# A nanobody against a CENP-V/GFA domain-containing protein

A methionine on one strand of the target, a CENP-V/GFA domain-containing protein from Pseudomonadota, meets all three CDR loops of the starting nanobody. Every structure and outcome here is a computed prediction, with nothing measured experimentally.

Target sequence: MSRSGGCLCGKVRYEAKADPMMTGVCHCKNCQKQAGSAFSTLAAFQKADLSFSGEMSLYEDSDTDTGNTVKRFFCGTCGSPLYSQVPAQPDMAYLKTGTLDDTEGFVAMFHCWSSTKQDWVELNPDVPAFEQNPPG

Starting binder: EVQLVESGGGLVQPGRSLTLSCAASGFPVSRAAMTWYRQAPGKQRELVAFILPGIIYYADSVKGRFTISRDNAKNSIYLQMNSLRPEDTALYYCAARGYTSTRTLRVDHYWGQGTQVTVSS

In silico complex, binder last:
């Protein structure tokens, strides 16, 4: 069995045929706005391991704190964010884990942008927290 | 069966170096989140260093002195500890996080038994 998910309206669906490279939580302000939430929960997959059906819209978010453009893919009908790509890792897709059909058992392996974390959110001290993006 | 076995601990004088090893079996270290923790007697567990493909983290107390690395051929991770101080005295142990489901993102957490590092003159 494989991991599957999609947007709220069902027009965009995906299947992941391998484990993600990692799971994490991003607290940057752009992720907060795109997710409409205190943070974004992400799983990094190789693009080759994902297959999508249905049309997605693209927002090229060039006004980021790093100066890097982030490609943010979403359903143009219902607005659900699906995944992001960054230029430093062109073969990776950062899937929005809230779009999975089964969301049980999520664990963040690290947090990024803890410098802009909302103050009510508490982090597990056993999990690394980077003030910005991890180096490298 | 997943196993993590630490080695390389010992008694050393301040300012010296040690290399700790964590040999893994039952999963590939190349695909796991691997962490070194330490715990001194009567203290809370402290995250020391973390490695994931493309990501390395160090606690502030060890930055510039400790280096984590991965050897996929030996299925092992290492902690090179330089400029050791008495406050580095602790039981050091490695841990791994791995996915246990092909349908969800559920992750299990595996722990080693630890190797003692004592820094004393």
């Amino acid at each position: 069995m494989s991991r599957s998910g999609g947007c709220l309206c069902g027009k965009v669906r995906y299947e992941a045929k391998a484990d993600p490279m990692m799971t994490g939580v991003c607290h940057c302000k752009n992720c907060q706005k795109q997710a409409g939430s205190a943070f974004s929960t992400l799983a990094a997959f190789q693009k080759a391991d994902l297959s999508f059906s249905g049309e997605m819209s693209l927002y090229e978010d060039s006004d980021t704190d790093t100066g890097n453009t982030v490609k943010r893919f979403f359903c143009g009908t219902c607005g659900s964010p699906l995944y992001s790509q960054v230029p430093a890792q062109p073969d990776m897709a950062y899937l929005k884990t809230g779009t999975l059909d089964d969301t049980e058992g999520f664990v963040a392996m690290f947090h990024c942008w803890s410098s802009t974390k909302q103050d009510w959110v508490e982090l597990n001290p056993d999990v690394p927290a980077f003030e910005q993006n991890p180096p490298g | 069966e997943v196993q993590l076995v630490e080695s390389g601990g010992g008694l050393v004088q301040p300012g010296r170096s040690l290399t700790l090893s964590c040999a893994a079996s039952g999963f590939p270290v190349s695909r796991a989140a691997m962490t070194w923790y330490r715990q001194a007697p009567g203290k809370q567990r402290e995250l020391v260093a973390f490695i994931l493909p493309g990501i390395i983290y160090y606690a502030d107390s060890v930055k510039g002195r400790f280096t984590i690395s991965r050897d996929n051929a030996k299925n092992s991770i290492y902690l090179q500890m330089n400029s050791l101080r008495p406050e580095d005295t602790a039981l050091y142990y490695c841990a791994a996080r791995g996915y246990t489901s092909t349908r969800t993102l559920r992750v299990d957490h595996y722990w080693g038994q630890g190797t003692q590092v004592t820094v004393s003159s």

Numbering runs sequentially along each chain and follows no antibody scheme. Each round mutates the running best, initially the starting binder.

## CDR3 and its surroundings

Round 1. How does predicted affinity change with R97D, S101F, T102I and R103I?

Result: Predicted affinity falls sharply. Beforehand, binder Ser101 and Thr102 hydrogen-bond to the target's N-terminal segment, Arg103 forms a salt bridge with target Asp102, and binder Arg97 only grazes the surface. The variant has no reliable pose. Losing positive charge and polar side chains may hurt, but no mutation can be singled out.

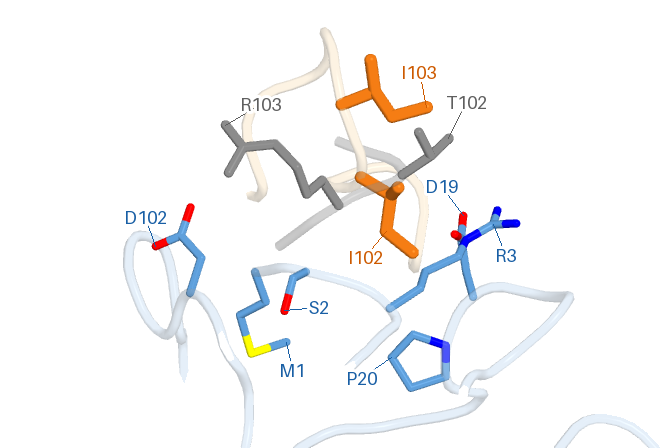
T102I and R103I near target Met1, Arg3 and Asp102, with old side chains gray, new ones orange and target residues blue. The close-ups each come from a single predicted structure, whose polar contacts are dashed; the text follows the consensus of the predictions, so the two can differ.

Round 2. Is a variant with F50M, T104D, R106Q and V107M expected to bind better or worse than the running best?

Result: Much worse; predicted binding drops. In the running best, binder Phe50 rests on target Met109 and Pro128, while binder Thr104, Arg106 and Val107 meet target Asp102, Gly105 and Val107, respectively. The new aspartate might repel target Asp102, but the variant cannot be placed with confidence.

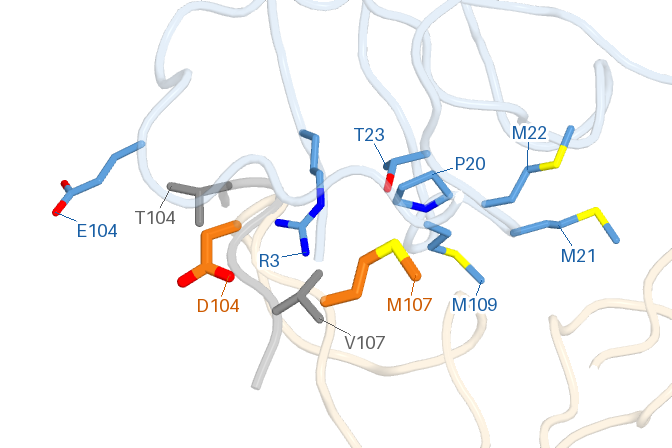
V107M and T104D, with target Arg3, Glu104 and Met109.

Round 3. Do Y99T, R103T and L105V compromise binding?

Result: Yes, predicted binding is severely compromised. Binder Tyr99 originally covers target Asp19, Pro20, Thr23 and Met109, and binder Leu105 fills a pocket that includes target Ala43, Leu100 and Phe106. Both side chains shrink, and the charge facing target Asp102 is removed. No dependable pose emerges to show which loss matters.

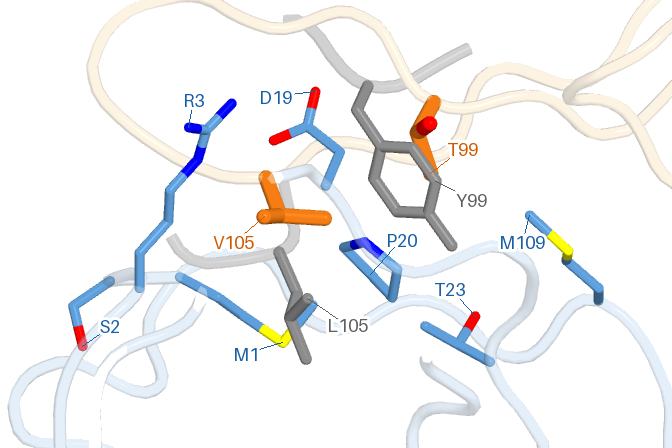
L105V and Y99T, with target Pro20, Thr23 and Met109.

Round 4. How should L105V alone rank against the running best?

Result: Far below it in predicted binding. Valine makes no lasting contact with the pocket that leucine fills. The pose shifts, and binder Leu47 loses target Asp126 and Val127, while binder Phe50 loses target Met109. In this sequence background, leucine's extra reach appears to anchor the nanobody.

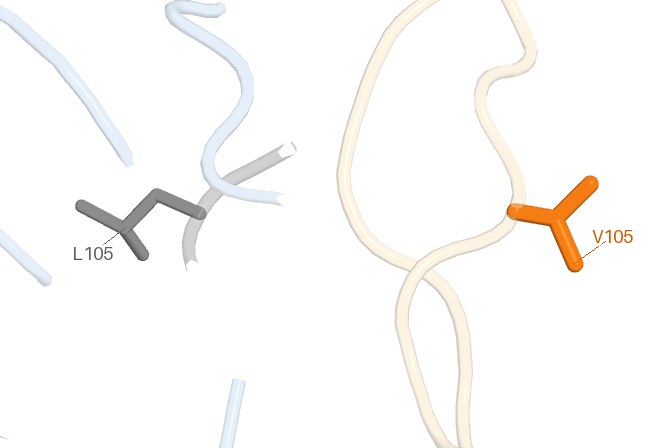
L105V with the old binder laid onto the new pose, and no target residue near enough to draw.

Round 5. Consider G98V. Does it raise, lower or preserve binding?

Result: It raises predicted binding, and the variant becomes the running best. Neither glycine nor valine holds a contact here. Elsewhere, binder Tyr99 and Val107 gain hydrogen bonds to the backbones of target Thr23 and Gly105, respectively, although contacts with target Met1 and Phe106 are lost. Replacing flexible glycine may help indirectly by restricting the shape of CDR3.

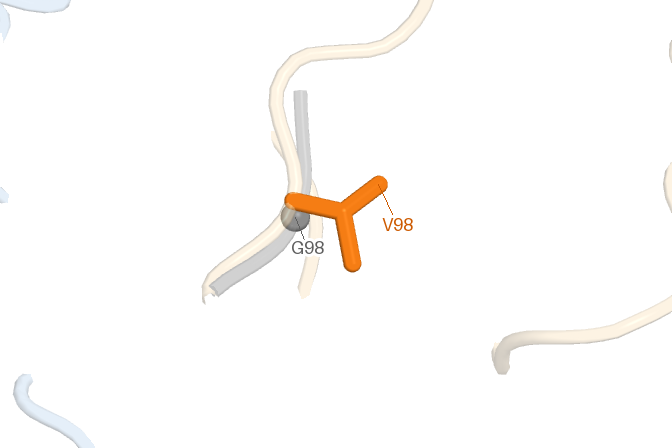
G98V, with no target residue near enough to draw.

Round 6. Are T102L, L105M and R106Y together predicted to improve on the running best?

Result: No, they are a predicted step backward. Binder Met105 keeps target Pro20 and Leu100 but misses target Arg3 and Thr97, which leucine reaches. Binder Tyr106 cannot replace arginine's salt bridge to target Glu104, and binder position 102 stays peripheral. Poorer pocket filling and the lost charge pair could both contribute.

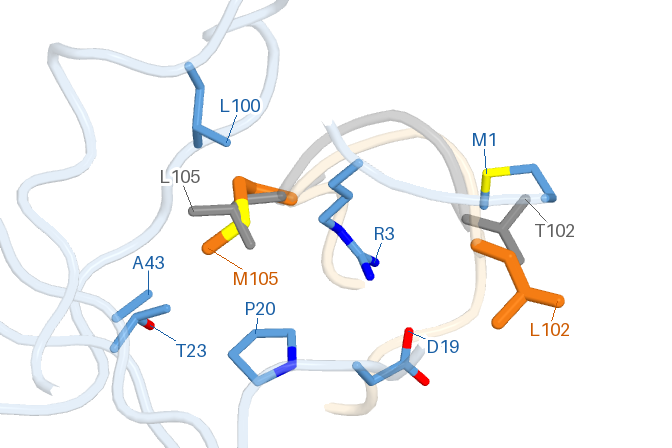
L105M and T102L, with target Arg3, Pro20 and Leu100.

## CDR2 and the tip of CDR3

Round 7. What happens to predicted affinity with Y57H, S101A and T102S?

Result: Predicted affinity falls steeply. Yet binder His57 still lies against target Pro128 and Phe130, and binder Ala101 keeps a backbone hydrogen bond to target Arg3 while binder Ser102 gains one. The salt bridge to target Glu104 and binder Leu47's contact with target Asp126 disappear, but the contacts do not clearly explain so large a drop.

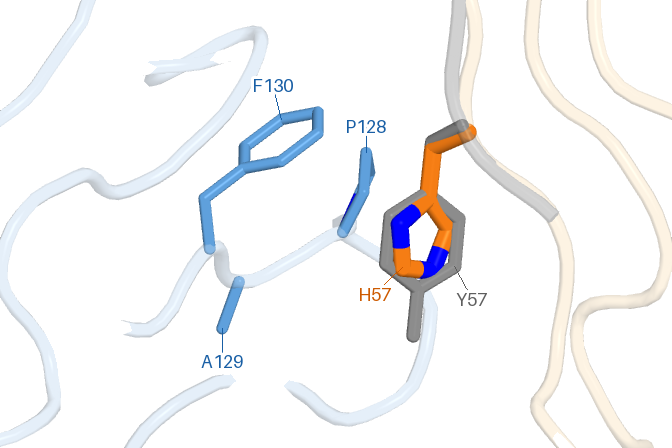
Y57H beside target Pro128, Ala129 and Phe130.

Round 8. Would a variant with I55L, Y57N, R103S and R106T bind better or worse?

Result: Far worse, according to the prediction. Binder Leu55 loses isoleucine's contact with target Met22, and binder Asn57 loses target Pro128. The salt bridges to target Asp102 and Glu104 go with the arginines. The cost plausibly combines thinner hydrophobic packing with a poorer match to the acidic loop.

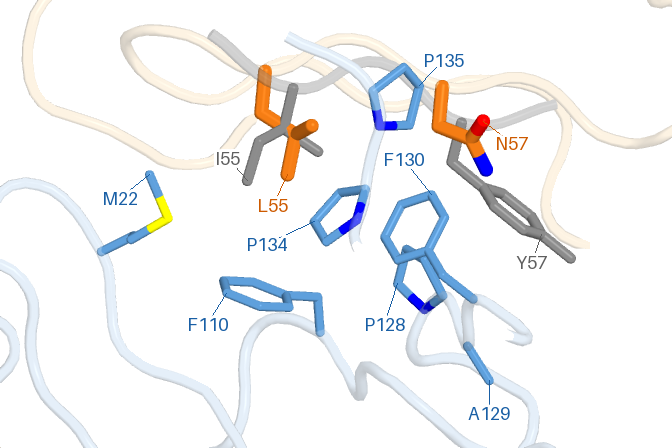
I55L and Y57N, with target Met22, Phe110, Pro128 and Phe130.

## CDR3 from tip to base

Round 9. Does T104S compromise binding?

Result: No, predicted binding is about the same, and the mutation is not kept. Like threonine, serine sits against target Asp102 and bonds through its backbone to target Arg3. It adds a hydrogen bond to the backbone of target Glu104 without evident benefit. Threonine's methyl group seems dispensable.

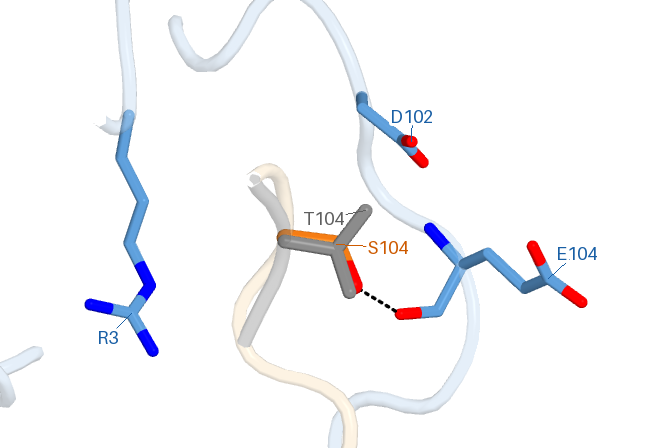
T104S beside target Arg3, Asp102 and Glu104.

Round 10. Where does R97L rank against the running best?

Result: About level in predicted binding, so binder Arg97 stays. Arginine only brushes the target, whereas leucine settles against target Met109. Losing the hydrogen bond to target Thr23 and the salt bridge to target Glu104 may offset that gain.

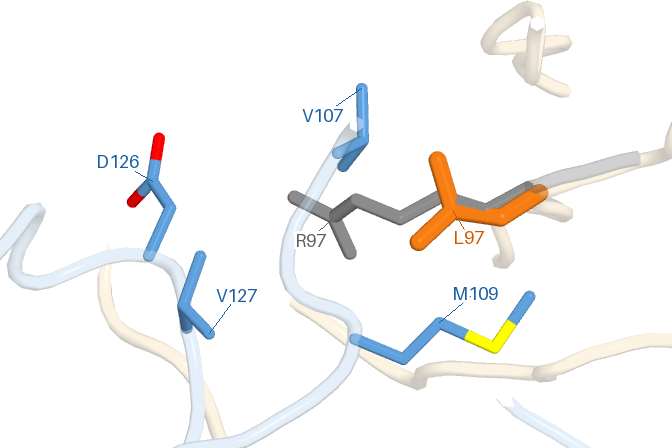
R97L, with target Val107, Met109, Asp126 and Val127.

Round 11. Consider Y99F, T102S and L105V. Do they raise, lower or preserve binding?

Result: They raise predicted binding, and all are carried forward. Binder Phe99 gives up the hydrogen bond to target Thr23 but extends its packing to target Met21 and Met22, suitable partners for a nonpolar ring. Binder Ser102 remains marginal, while binder Val105 touches target Leu100 and Phe106.

L105V is very costly in round 4, so its effect appears to depend on context. Binder Val98, Phe99 or Ser102 may help seat the shorter side chain, but their roles are not separated.

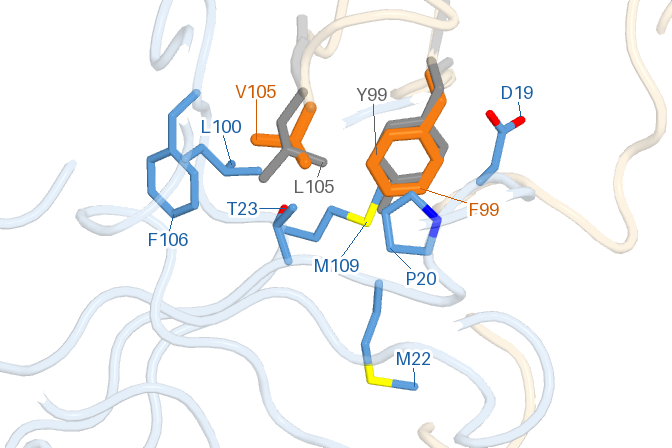
L105V and Y99F, with target Met22, Leu100, Phe106 and Met109.

## The CDR2 face and the polar stretch of CDR3

Round 12. Is the combination of F50L, I56P, S101K and S102G predicted to be an improvement?

Result: No, it is a large predicted step backward. Binder Leu50 keeps target Pro128 but loses target Met109, and binder Lys101 lacks the backbone bond to target Arg3. Binder positions 56 and 102 stay at the fringe. Framework residues Tyr37 and Arg45 also release target Asp126, suggesting a disturbance that spreads beyond the mutated sites.

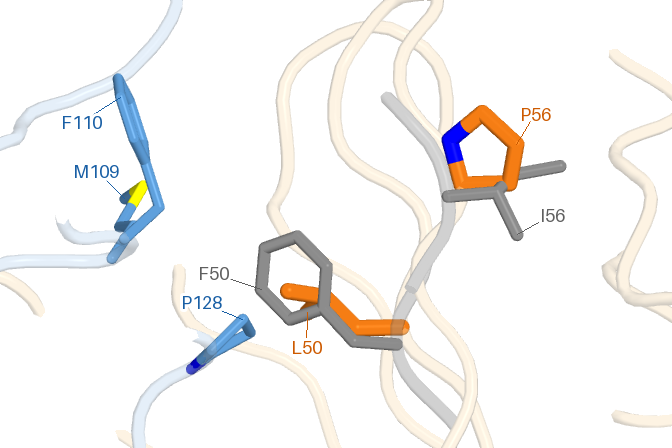
F50L and I56P, with target Met109, Phe110 and Pro128.

Round 13. How does predicted affinity respond to P53V, G54S, R103T and T104S?

Result: Predicted affinity rises, and this variant becomes the running best. Binder Val53 nestles against target Met21 and Met22, where proline makes only slight contact, and binder Ser54 stays peripheral. Binder Thr103 trades the salt bridge with target Asp102 for packing and a hydrogen bond, while binder Ser104 preserves threonine's contacts. Better coverage of the methionines is a plausible, unisolated contributor.

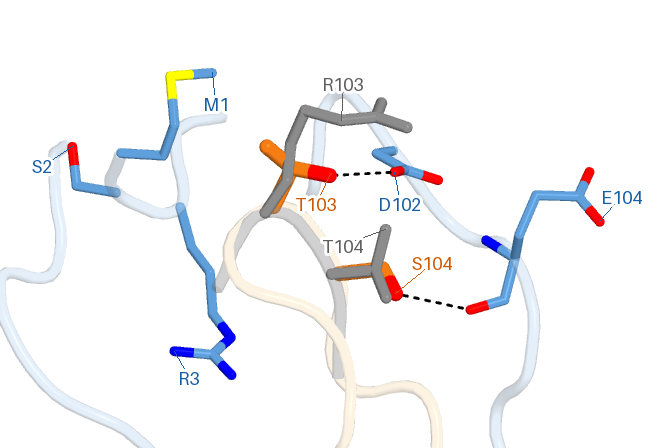
R103T and T104S, with target Met1, Arg3, Asp102 and Glu104.

Round 14. Should a variant with F50D, I55L, S101R and T103N bind better or worse?

Result: Worse; predicted binding drops. Binder Asp50 loses target Met109 and brings charge to a nonpolar patch, and binder Leu55 loses target Phe130. Binder Arg101 and Asn103 give up hydrogen bonds to target Arg3 and Asp102, respectively. Any of these could contribute.

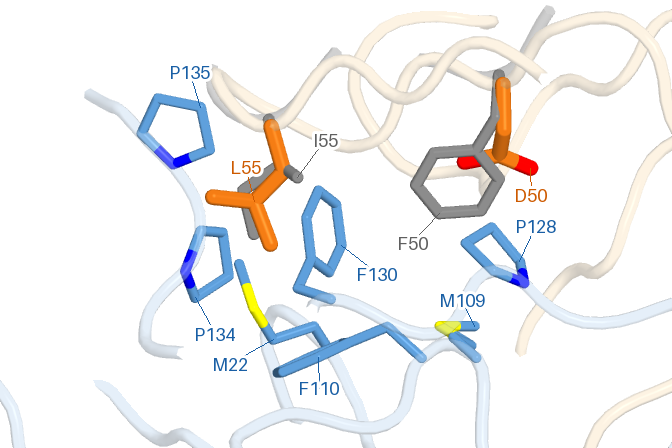
I55L and F50D, with target Met109, Phe110, Pro128 and Phe130.

Round 15. Does F50M compromise binding?

Result: No, predicted binding is essentially intact, and the running best keeps Phe50. Methionine retains target Pro128 but loses target Met109, and binder Arg31 and Leu47 shed contacts too. The aromatic ring thus seems optional here, which cautions against blaming F50M for round 2.

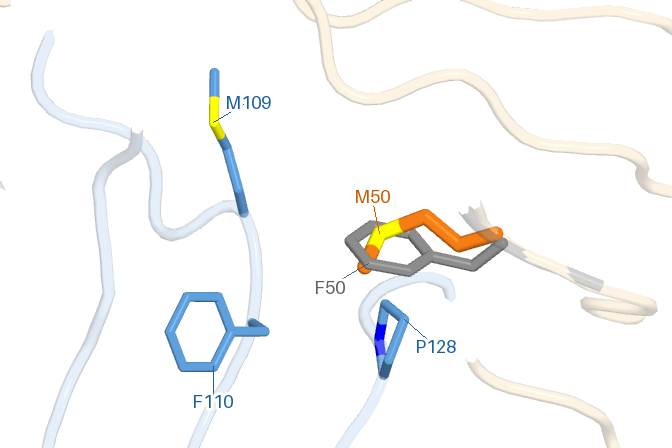
F50M beside target Met109, Phe110 and Pro128.

## The whole interface

The overall best is the round 13 design, which carries P53V, G54S, G98V, Y99F, T102S, R103T, T104S and L105V. It is predicted to bind far better than the start.

Final binder: EVQLVESGGGLVQPGRSLTLSCAASGFPVSRAAMTWYRQAPGKQRELVAFILVSIIYYADSVKGRFTISRDNAKNSIYLQMNSLRPEDTALYYCAARVFTSSTSVRVDHYWGQGTQVTVSS

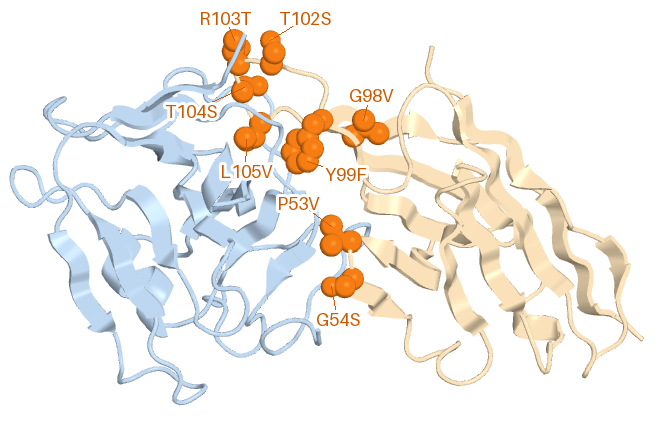
The final complex, with the target pale blue, the binder pale orange and side chains that differ from the start as orange spheres.

The predictions favor broad nonpolar coverage of target Met21, Met22 and Met109, supplied by binder Leu52, Val53 and Phe99. Binder Ile55 and Tyr57 extend it over target Phe110, Pro128 and Phe130, and binder position 50 accepts phenylalanine or methionine. In CDR3, they favor valine over glycine at 98 and an aliphatic residue at 105 facing target Leu100, with the suitable size depending on the surrounding loop.

Around this core, the favored design uses small polar residues, Ser101, Thr103 and Ser104, to hydrogen-bond with target Arg3, Asp102 and Glu104. Its framework Tyr37 and Arg45 hold target Asp126.

The predictions disfavor shortening binder Leu105 in the original loop. They also disfavor every tested combination that replaces binder Ile55, Tyr57, Ser101 or Arg106, although none of those positions is tested alone.